# Reading nanobody edits against a Lysobacter acyl carrier protein

An isoleucine projects from a helix of the target, an acyl carrier protein from Lysobacter, with other nonpolar side chains beside it and acidic ones around them. The binder facing this site is a nanobody, whose framework carries the loops CDR1, CDR2 and CDR3.

Target: MSETTAYDTLVEVFRDELAIDPARVHPGASLIGELGFDSIAFAIGLVSIEEKLGVTLRQEELIVCKTVGDVARLIEQTRDRVAAAGPALPAASAVPAQ

Starting nanobody: EVQLVESGGGLVQPGRSLTLSCAASGSIEEDDIAGWYRQAPGKQRELVAAISNDGKLDADSVKGRFTISRDNAKNSIYLQMNSLRPEDTALYYCARFDSSLKSRRYWGQGTQVTVSS

Structure prediction before any mutation:
Amino acid sequence: MSETTAYDTLVEVFRDELAIDPARVHPGASLIGELGFDSIAFAIGLVSIEEKLGVTLRQEELIVCKTVGDVARLIEQTRDRVAAAGPALPAASAVPAQ
Amino acid sequence: EVQLVESGGGLVQPGRSLTLSCAASGSIEEDDIAGWYRQAPGKQRELVAAISNDGKLDADSVKGRFTISRDNAKNSIYLQMNSLRPEDTALYYCARFDSSLKSRRYWGQGTQVTVSS
Repeated sequence: MSETTAYDTLVEVFRDELAIDPARVHPGASLIGELGFDSIAFAIGLVSIEEKLGVTLRQEELIVCKTVGDVARLIEQTRDRVAAAGPALPAASAVPAQ
Repeated sequence: EVQLVESGGGLVQPGRSLTLSCAASGSIEEDDIAGWYRQAPGKQRELVAAISNDGKLDADSVKGRFTISRDNAKNSIYLQMNSLRPEDTALYYCARFDSSLKSRRYWGQGTQVTVSS
């Protein structure tokens, strides 16, 4: 449940939260040039990554990422800092019935 | 505290149109992002369309057929769905994103859209 799991979850986030065809996603894929990220995609991506992967990113950190691999590395670095403190997500009551 | 109420779903024939509405109650700071998601039976919930002050994002499967819009004065978002197809059948959810509080996304209860002959 380590490094490769974070990347796989990121691909699912791109597919489900940003409507990106997973066949277009690979570590070297350019967020803007190949995947078409604009300001709305970055904003949704930020919230979705935080919600699905349990890591809090800053927008400034995310917008300097150029590729999917850059995002995966940012997530891993952020998760490593948080893992010593607590792996569980905050108790969430904002998610509707699913 | 924010509550979201969707409306406008129903049963329609293929090729017809529907407009979904989502009204928010409660106080939201000028939150920039809102969107529509859908979940078909046996599938994961997926983004349909999203809107911000800077633009819109549409899923390829609905591009050219669905249009998201927002009326800030009414604190509402809408989804105009044209040329409906059976594969558009799903429970449609409105979502609002709180950019000031990470990991927080508000959801409505969903409105069912069924496209069948």

Numbering runs sequentially along each chain and follows no antibody scheme. All structures and outcomes here come from computer predictions assessed at the interface, not from measurements.

That isoleucine is target I40, and at the start binder S52 and L57 rest against it. Binder F97 meets target V47, while binder R105 forms salt bridges with target E17 and E51. In the framework, Y37 hydrogen-bonds to target E17, and L47 lies against target E17 and L18, with a backbone-to-backbone hydrogen bond to target D16.

Every edit is to the binder. Each variant is built on and compared with the current lead, the best design so far.

## I33V

What happens when this CDR1 isoleucine is shortened to valine?

Prediction: Computed binding goes up. I33 only grazes target I40 and A43, whereas V33 settles against them, which suggests that the smaller branched side chain fits the helix more easily in this setting. I33V is carried forward.

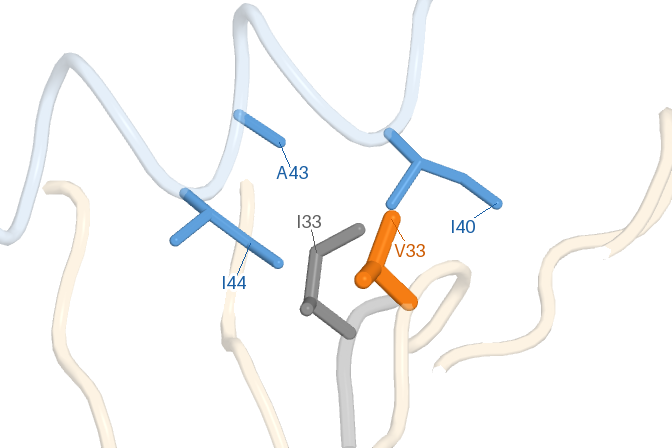
I33V beside target I40, A43 and I44, with the old side chain gray, the new one orange and target residues blue. Each close-up shows one of several predicted models, with close polar atoms joined by dashes; the text follows the consensus of the predictions, so the two can differ.

## F97V+S103I

In CDR3, what comes of trading a phenylalanine for valine and a serine for isoleucine?

Prediction: The pair sends computed binding up. V97 gives up most of the ring's contact with target I44 and V47, but I103 nestles against target A43, L46 and V47, a patch that serine hardly reaches. Binder V33 also gains contact with target I44, and binder K102 forms a salt bridge with target E50. The new nonpolar packing may outweigh the loss, though neither edit is tested alone. Both join the current lead.

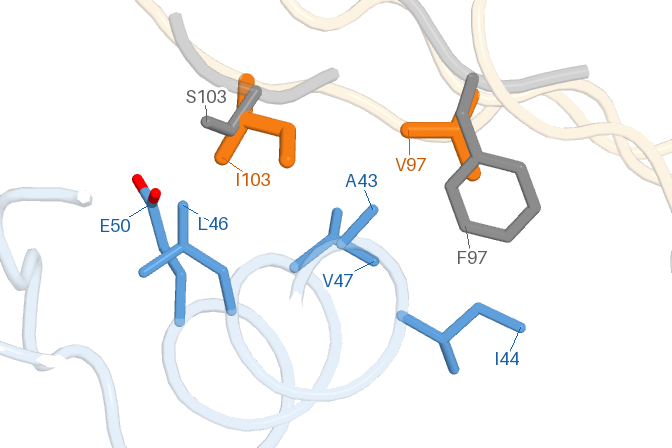
F97V+S103I with target A43, I44, L46, V47 and E50.

## V33D

How does aspartate fare in place of the CDR1 valine?

Prediction: Computed binding goes down sharply. V33 sits against target I40 and I44, but the variant cannot be placed reliably on the target, so its contacts are unknown. A likely cause is the cost of pulling a charged group from water onto a nonpolar surface. V33 stays.

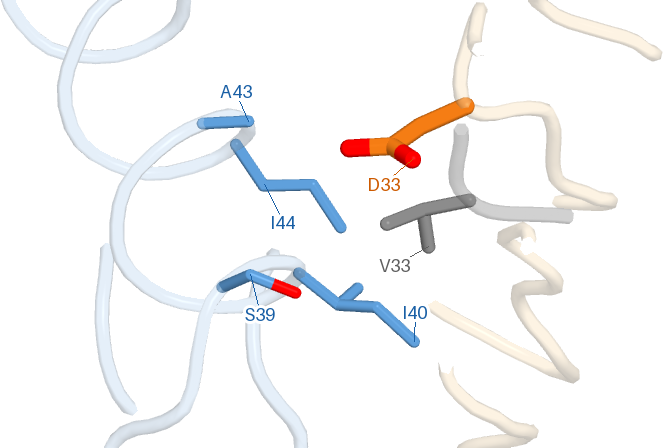
V33D with target S39, I40, A43 and I44.

## K56T

What follows when a CDR2 lysine becomes a short, neutral threonine?

Prediction: Computed binding holds about level. Either residue merely brushes target I40, so the lysine's length and charge seem to contribute little. The current lead keeps K56.

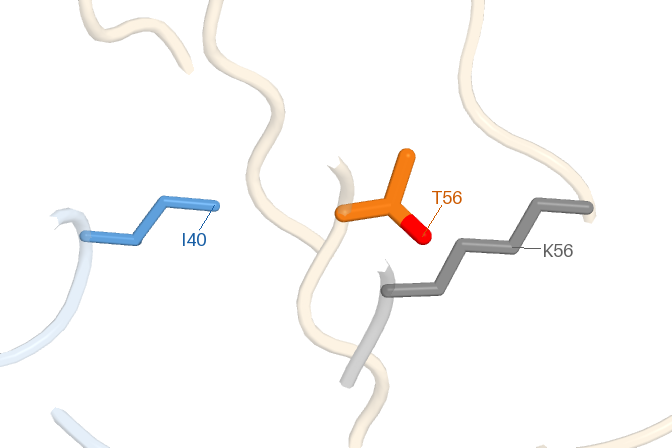
K56T near target I40.

## V33I+G55S

What if isoleucine returns to CDR1 while a CDR2 glycine becomes serine?

Prediction: There is little change in computed binding. I33 contacts target I40 and I44 just as valine does, and S55 adds only a faint touch on target D38 to glycine's faint touch on I40. Valine's earlier advantage may depend on its surroundings, or serine may offset its loss. Neither edit is kept.

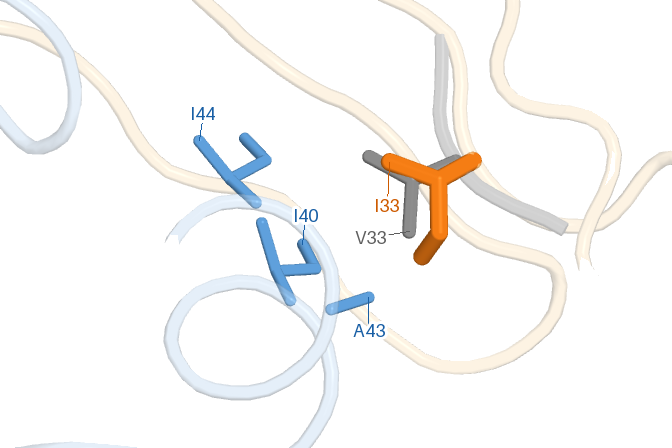
The V33I edit with target I40, A43 and I44.

## R105K

How does lysine compare with arginine at this CDR3 position?

Prediction: Computed binding goes down. R105 forms salt bridges with target E17 and E51, hydrogen-bonds to S48 and leans on V47, while K105 holds no stable contact. Elsewhere, binder V97 gains packing with target V47, and binder K102 loses its bridge to target E50. Positive charge alone appears insufficient, perhaps because arginine's longer reach and broad guanidinium group link partners that lysine cannot. R105 remains.

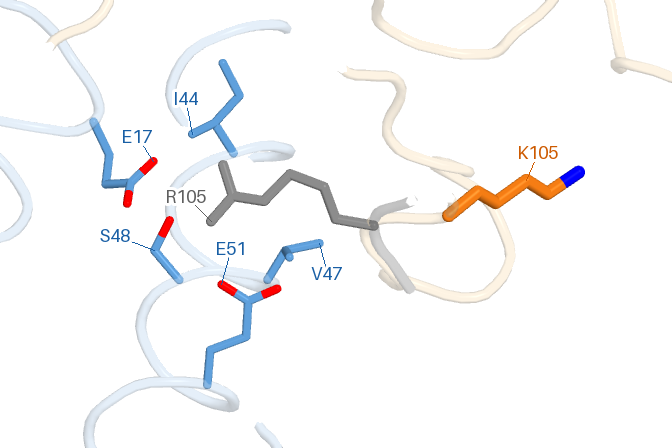
R105K among target E17, I44, V47, S48 and E51.

## L57R

What does arginine do in place of a CDR2 leucine?

Prediction: With this edit, computed binding goes up. Leucine offers only nonpolar contact, with target L18 and I40. Arginine still lies along I40, and it adds a salt bridge to target D38 and hydrogen bonds to the target backbone at L18 and G36. Its hydrocarbon stem and charged tip seem to suit this border between nonpolar and polar surface. Although the bridge from binder K102 to target E50 is lost, L57R enters the current lead.

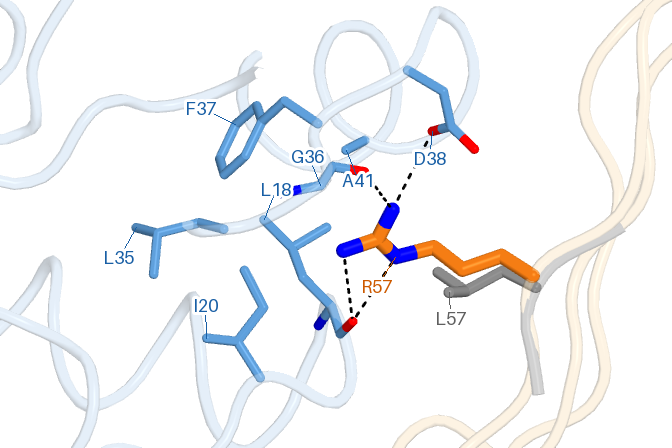
L57R with target residues including L18, G36, F37 and D38.

## V33F+K56M

What is the effect of phenylalanine in CDR1 together with methionine in CDR2?

Prediction: Computed binding goes far down. F33 keeps valine's contacts with target I40 and A43 but loses I44. M56 skims target I40, where lysine skims D38 and I40. A poorly fitting ring is a plausible cause, given the neutral K56T result, but this variant does not separate the edits. Both are dropped.

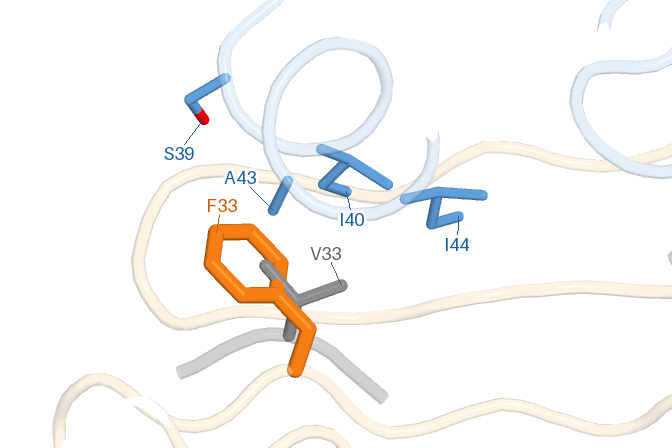
The V33F edit with target S39, I40, A43 and I44.

## V97K+I103Q

What happens when two nonpolar CDR3 residues become lysine and glutamine?

Prediction: Computed binding stays roughly where it is. K97 reaches target A43 and V47, improving on valine's marginal contact, and Q103 keeps target L46 while exchanging V47 for E50. Binder D54 gains a hydrogen bond to target S39. However, binder V33 loses its packing with target I40 and A43, and binder R105 its hydrogen bond to target S48. Gains and losses may cancel, and the current lead is unchanged.

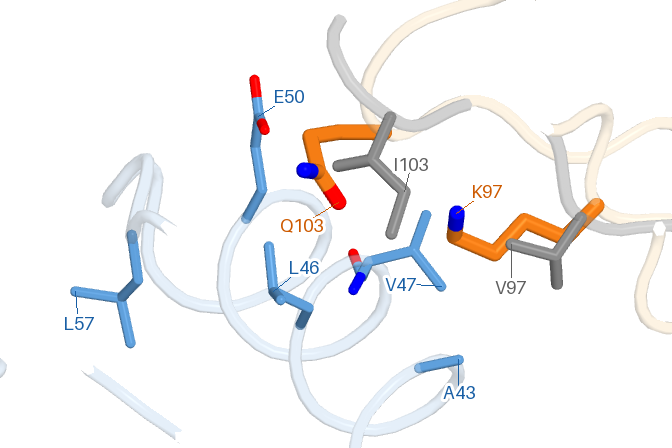
V97K+I103Q with target residues including A43, L46, V47 and E50.

## A50Y

How does the design respond when a CDR2 alanine grows into tyrosine?

Prediction: Computed binding goes down by a wide margin. Y50 presses on target I40 and I44, which alanine scarcely reaches, but binder V33 loses target A43 and binder R57 loses target I40. The ring seems to win its contacts by displacing its neighbors. A50 is retained.

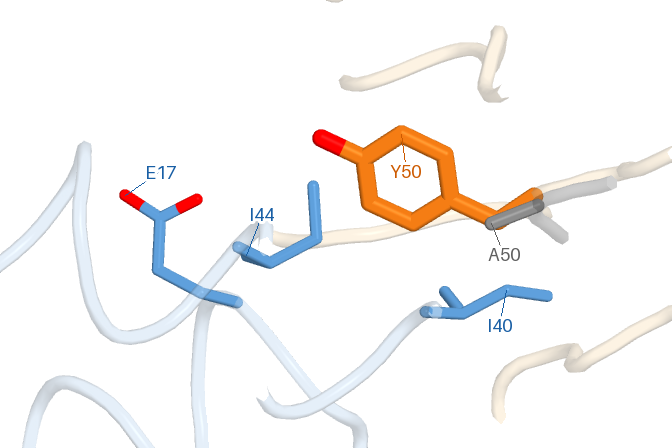
A50Y with target E17, I40 and I44.

## R104K

What results from replacing arginine with lysine at CDR3 position 104?

Prediction: Computed binding is essentially unchanged. Both side chains only graze target V47, and the return of the salt bridge between binder K102 and target E50 brings no clear benefit. Unlike its neighbor R105, this arginine has no polar contacts with the target to lose. The edit is not adopted.

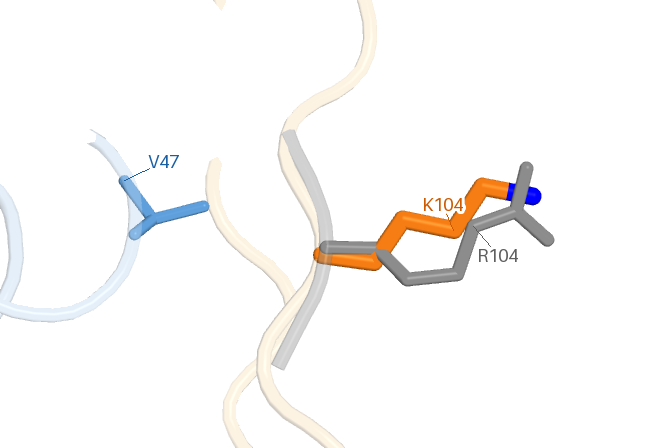
R104K near target V47.

## D54N

What if a CDR2 aspartate becomes its uncharged counterpart, asparagine?

Prediction: The variant matches the current lead closely in computed binding. D54 has a glancing contact with target S39, and N54 has no lasting one, so the position appears peripheral. D54 stays.

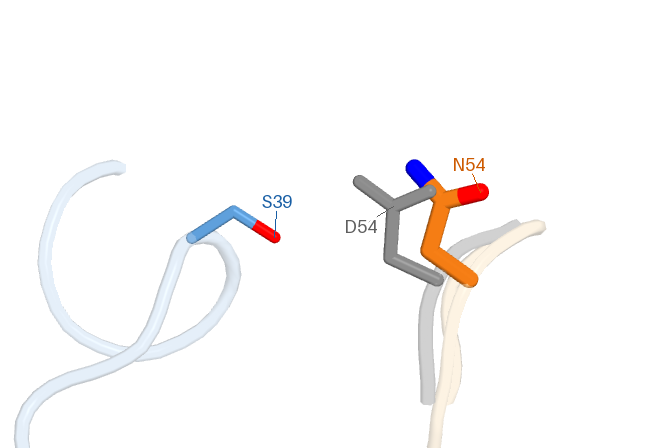
D54N near target S39.

## R57M

How does methionine compare with the CDR2 arginine?

Prediction: This edit takes computed binding down. Methionine preserves the contact with target I40 but cannot supply the salt bridge to D38 or the hydrogen bonds to the L18 and G36 backbone. Binder K102 regains target E50 without making up the difference. The result points to arginine's polar tip as its advantage, and R57 is kept.

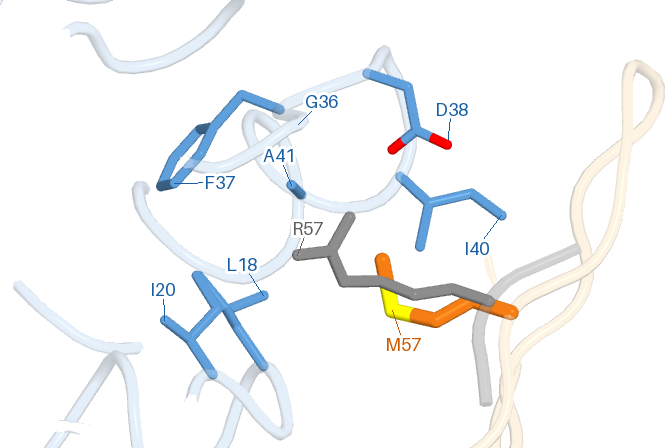
R57M with target residues including L18, G36, D38 and I40.

## K56F

What does an aromatic ring do in place of the CDR2 lysine?

Prediction: Computed binding hardly moves. Like lysine, phenylalanine only brushes target D38 and I40. A nonpolar side chain presumably gains little when so little of it meets the target. The current lead stands.

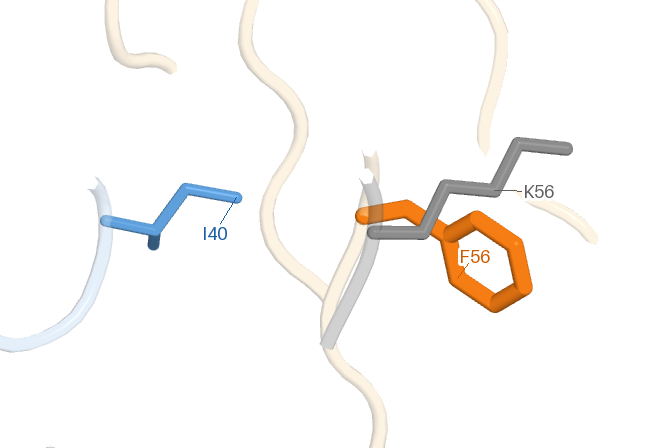
K56F near target I40.

## V97L+R105F

What comes of placing leucine and phenylalanine at these CDR3 positions?

Prediction: Computed binding goes down steeply. L97 meets target A43 in place of valine's slight touch on V47, and F105 rests on target I44 and V47. Gone are arginine's salt bridges to target E17 and E51 and its hydrogen bond to S48. That loss is a likely cause and agrees with R105K, though a share from V97L cannot be excluded. Neither edit is carried forward.

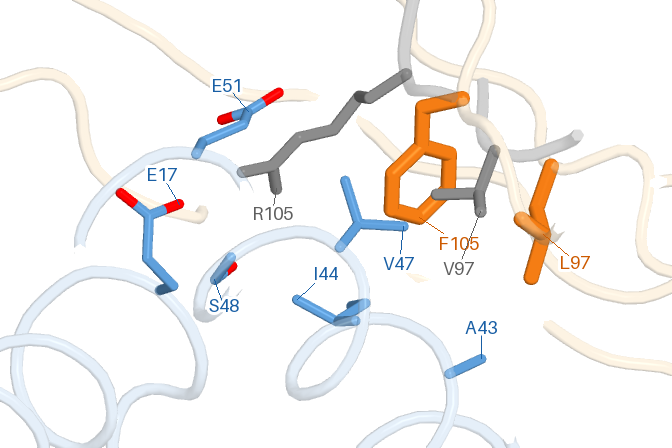
V97L+R105F with target E17, A43, I44, V47, S48 and E51.

## R57I+R104I

What happens when an arginine in CDR2 and another in CDR3 both become isoleucine?

Prediction: Together they bring computed binding down. I57 retains target I40 but loses the polar links to L18, G36 and D38, and binder V33 loses target A43. Position 104 remains at the fringe of target V47. The earlier single edits suggest that position 57 matters more, although R104I is not tested alone. Both arginines stay.

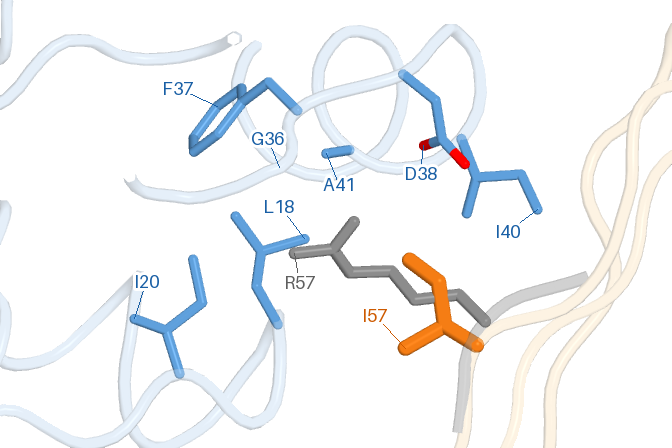
The R57I edit with target residues including L18, G36, D38 and I40.

## V33R

How does arginine fare in place of the CDR1 valine?

Prediction: Computed binding goes down a long way. R33 contacts target I40 and A43 but loses I44, the same pattern as F33. Although the wider site is acidic, this spot is nonpolar and probably suits neither the length nor the charge of arginine. V33 is kept.

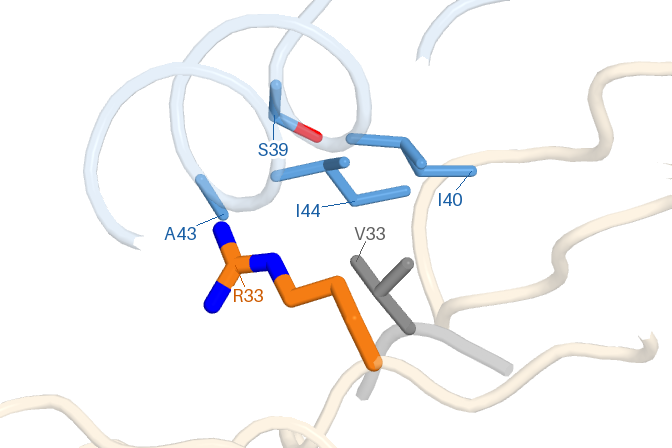
V33R with target S39, I40, A43 and I44.

## I33V+L57R+F97V+S103I

The best design overall is the one reached with L57R, which also carries I33V and F97V+S103I. Its computed binding is far above that of the starting nanobody, and its interface is predicted with confidence.

Final nanobody: EVQLVESGGGLVQPGRSLTLSCAASGSIEEDDVAGWYRQAPGKQRELVAAISNDGKRDADSVKGRFTISRDNAKNSIYLQMNSLRPEDTALYYCARVDSSLKIRRYWGQGTQVTVSS

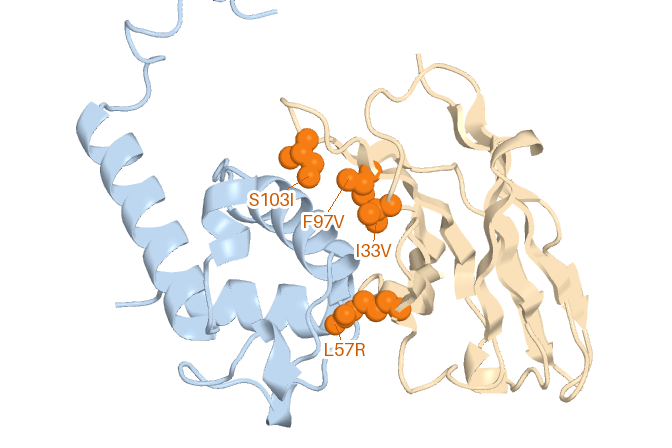
The whole final complex, with the target pale blue, the binder pale orange and side chains that differ from the start as orange spheres.

## What this target wants from a binder

The predictions favor aliphatic side chains along the target's nonpolar helix. Binder position 33 does well with a compact branched residue against target I40, A43 and I44: valine is preferred at first, and isoleucine is comparable in a later variant with G55S. Binder I103 covers target L46 and V47, though its benefit is seen only alongside F97V, and lysine at 97 with glutamine at 103 does about as well.

At the polar borders, the predictions favor arginine. Binder R57 ties together target D38 and the L18 and G36 backbone, while binder R105 engages target E17, S48 and E51. Binder Y37 and L47, facing the target stretch from D16 to L18, and binder S52, on target I40, complete the interface, but no variant tests them.

The modelled results argue against charge, and probably bulk, at binder position 33, against a large ring at 50, and against replacing arginine with a nonpolar residue at 57 or even with lysine at 105. Single edits at the peripheral positions 54, 56 and 104 leave computed binding about level.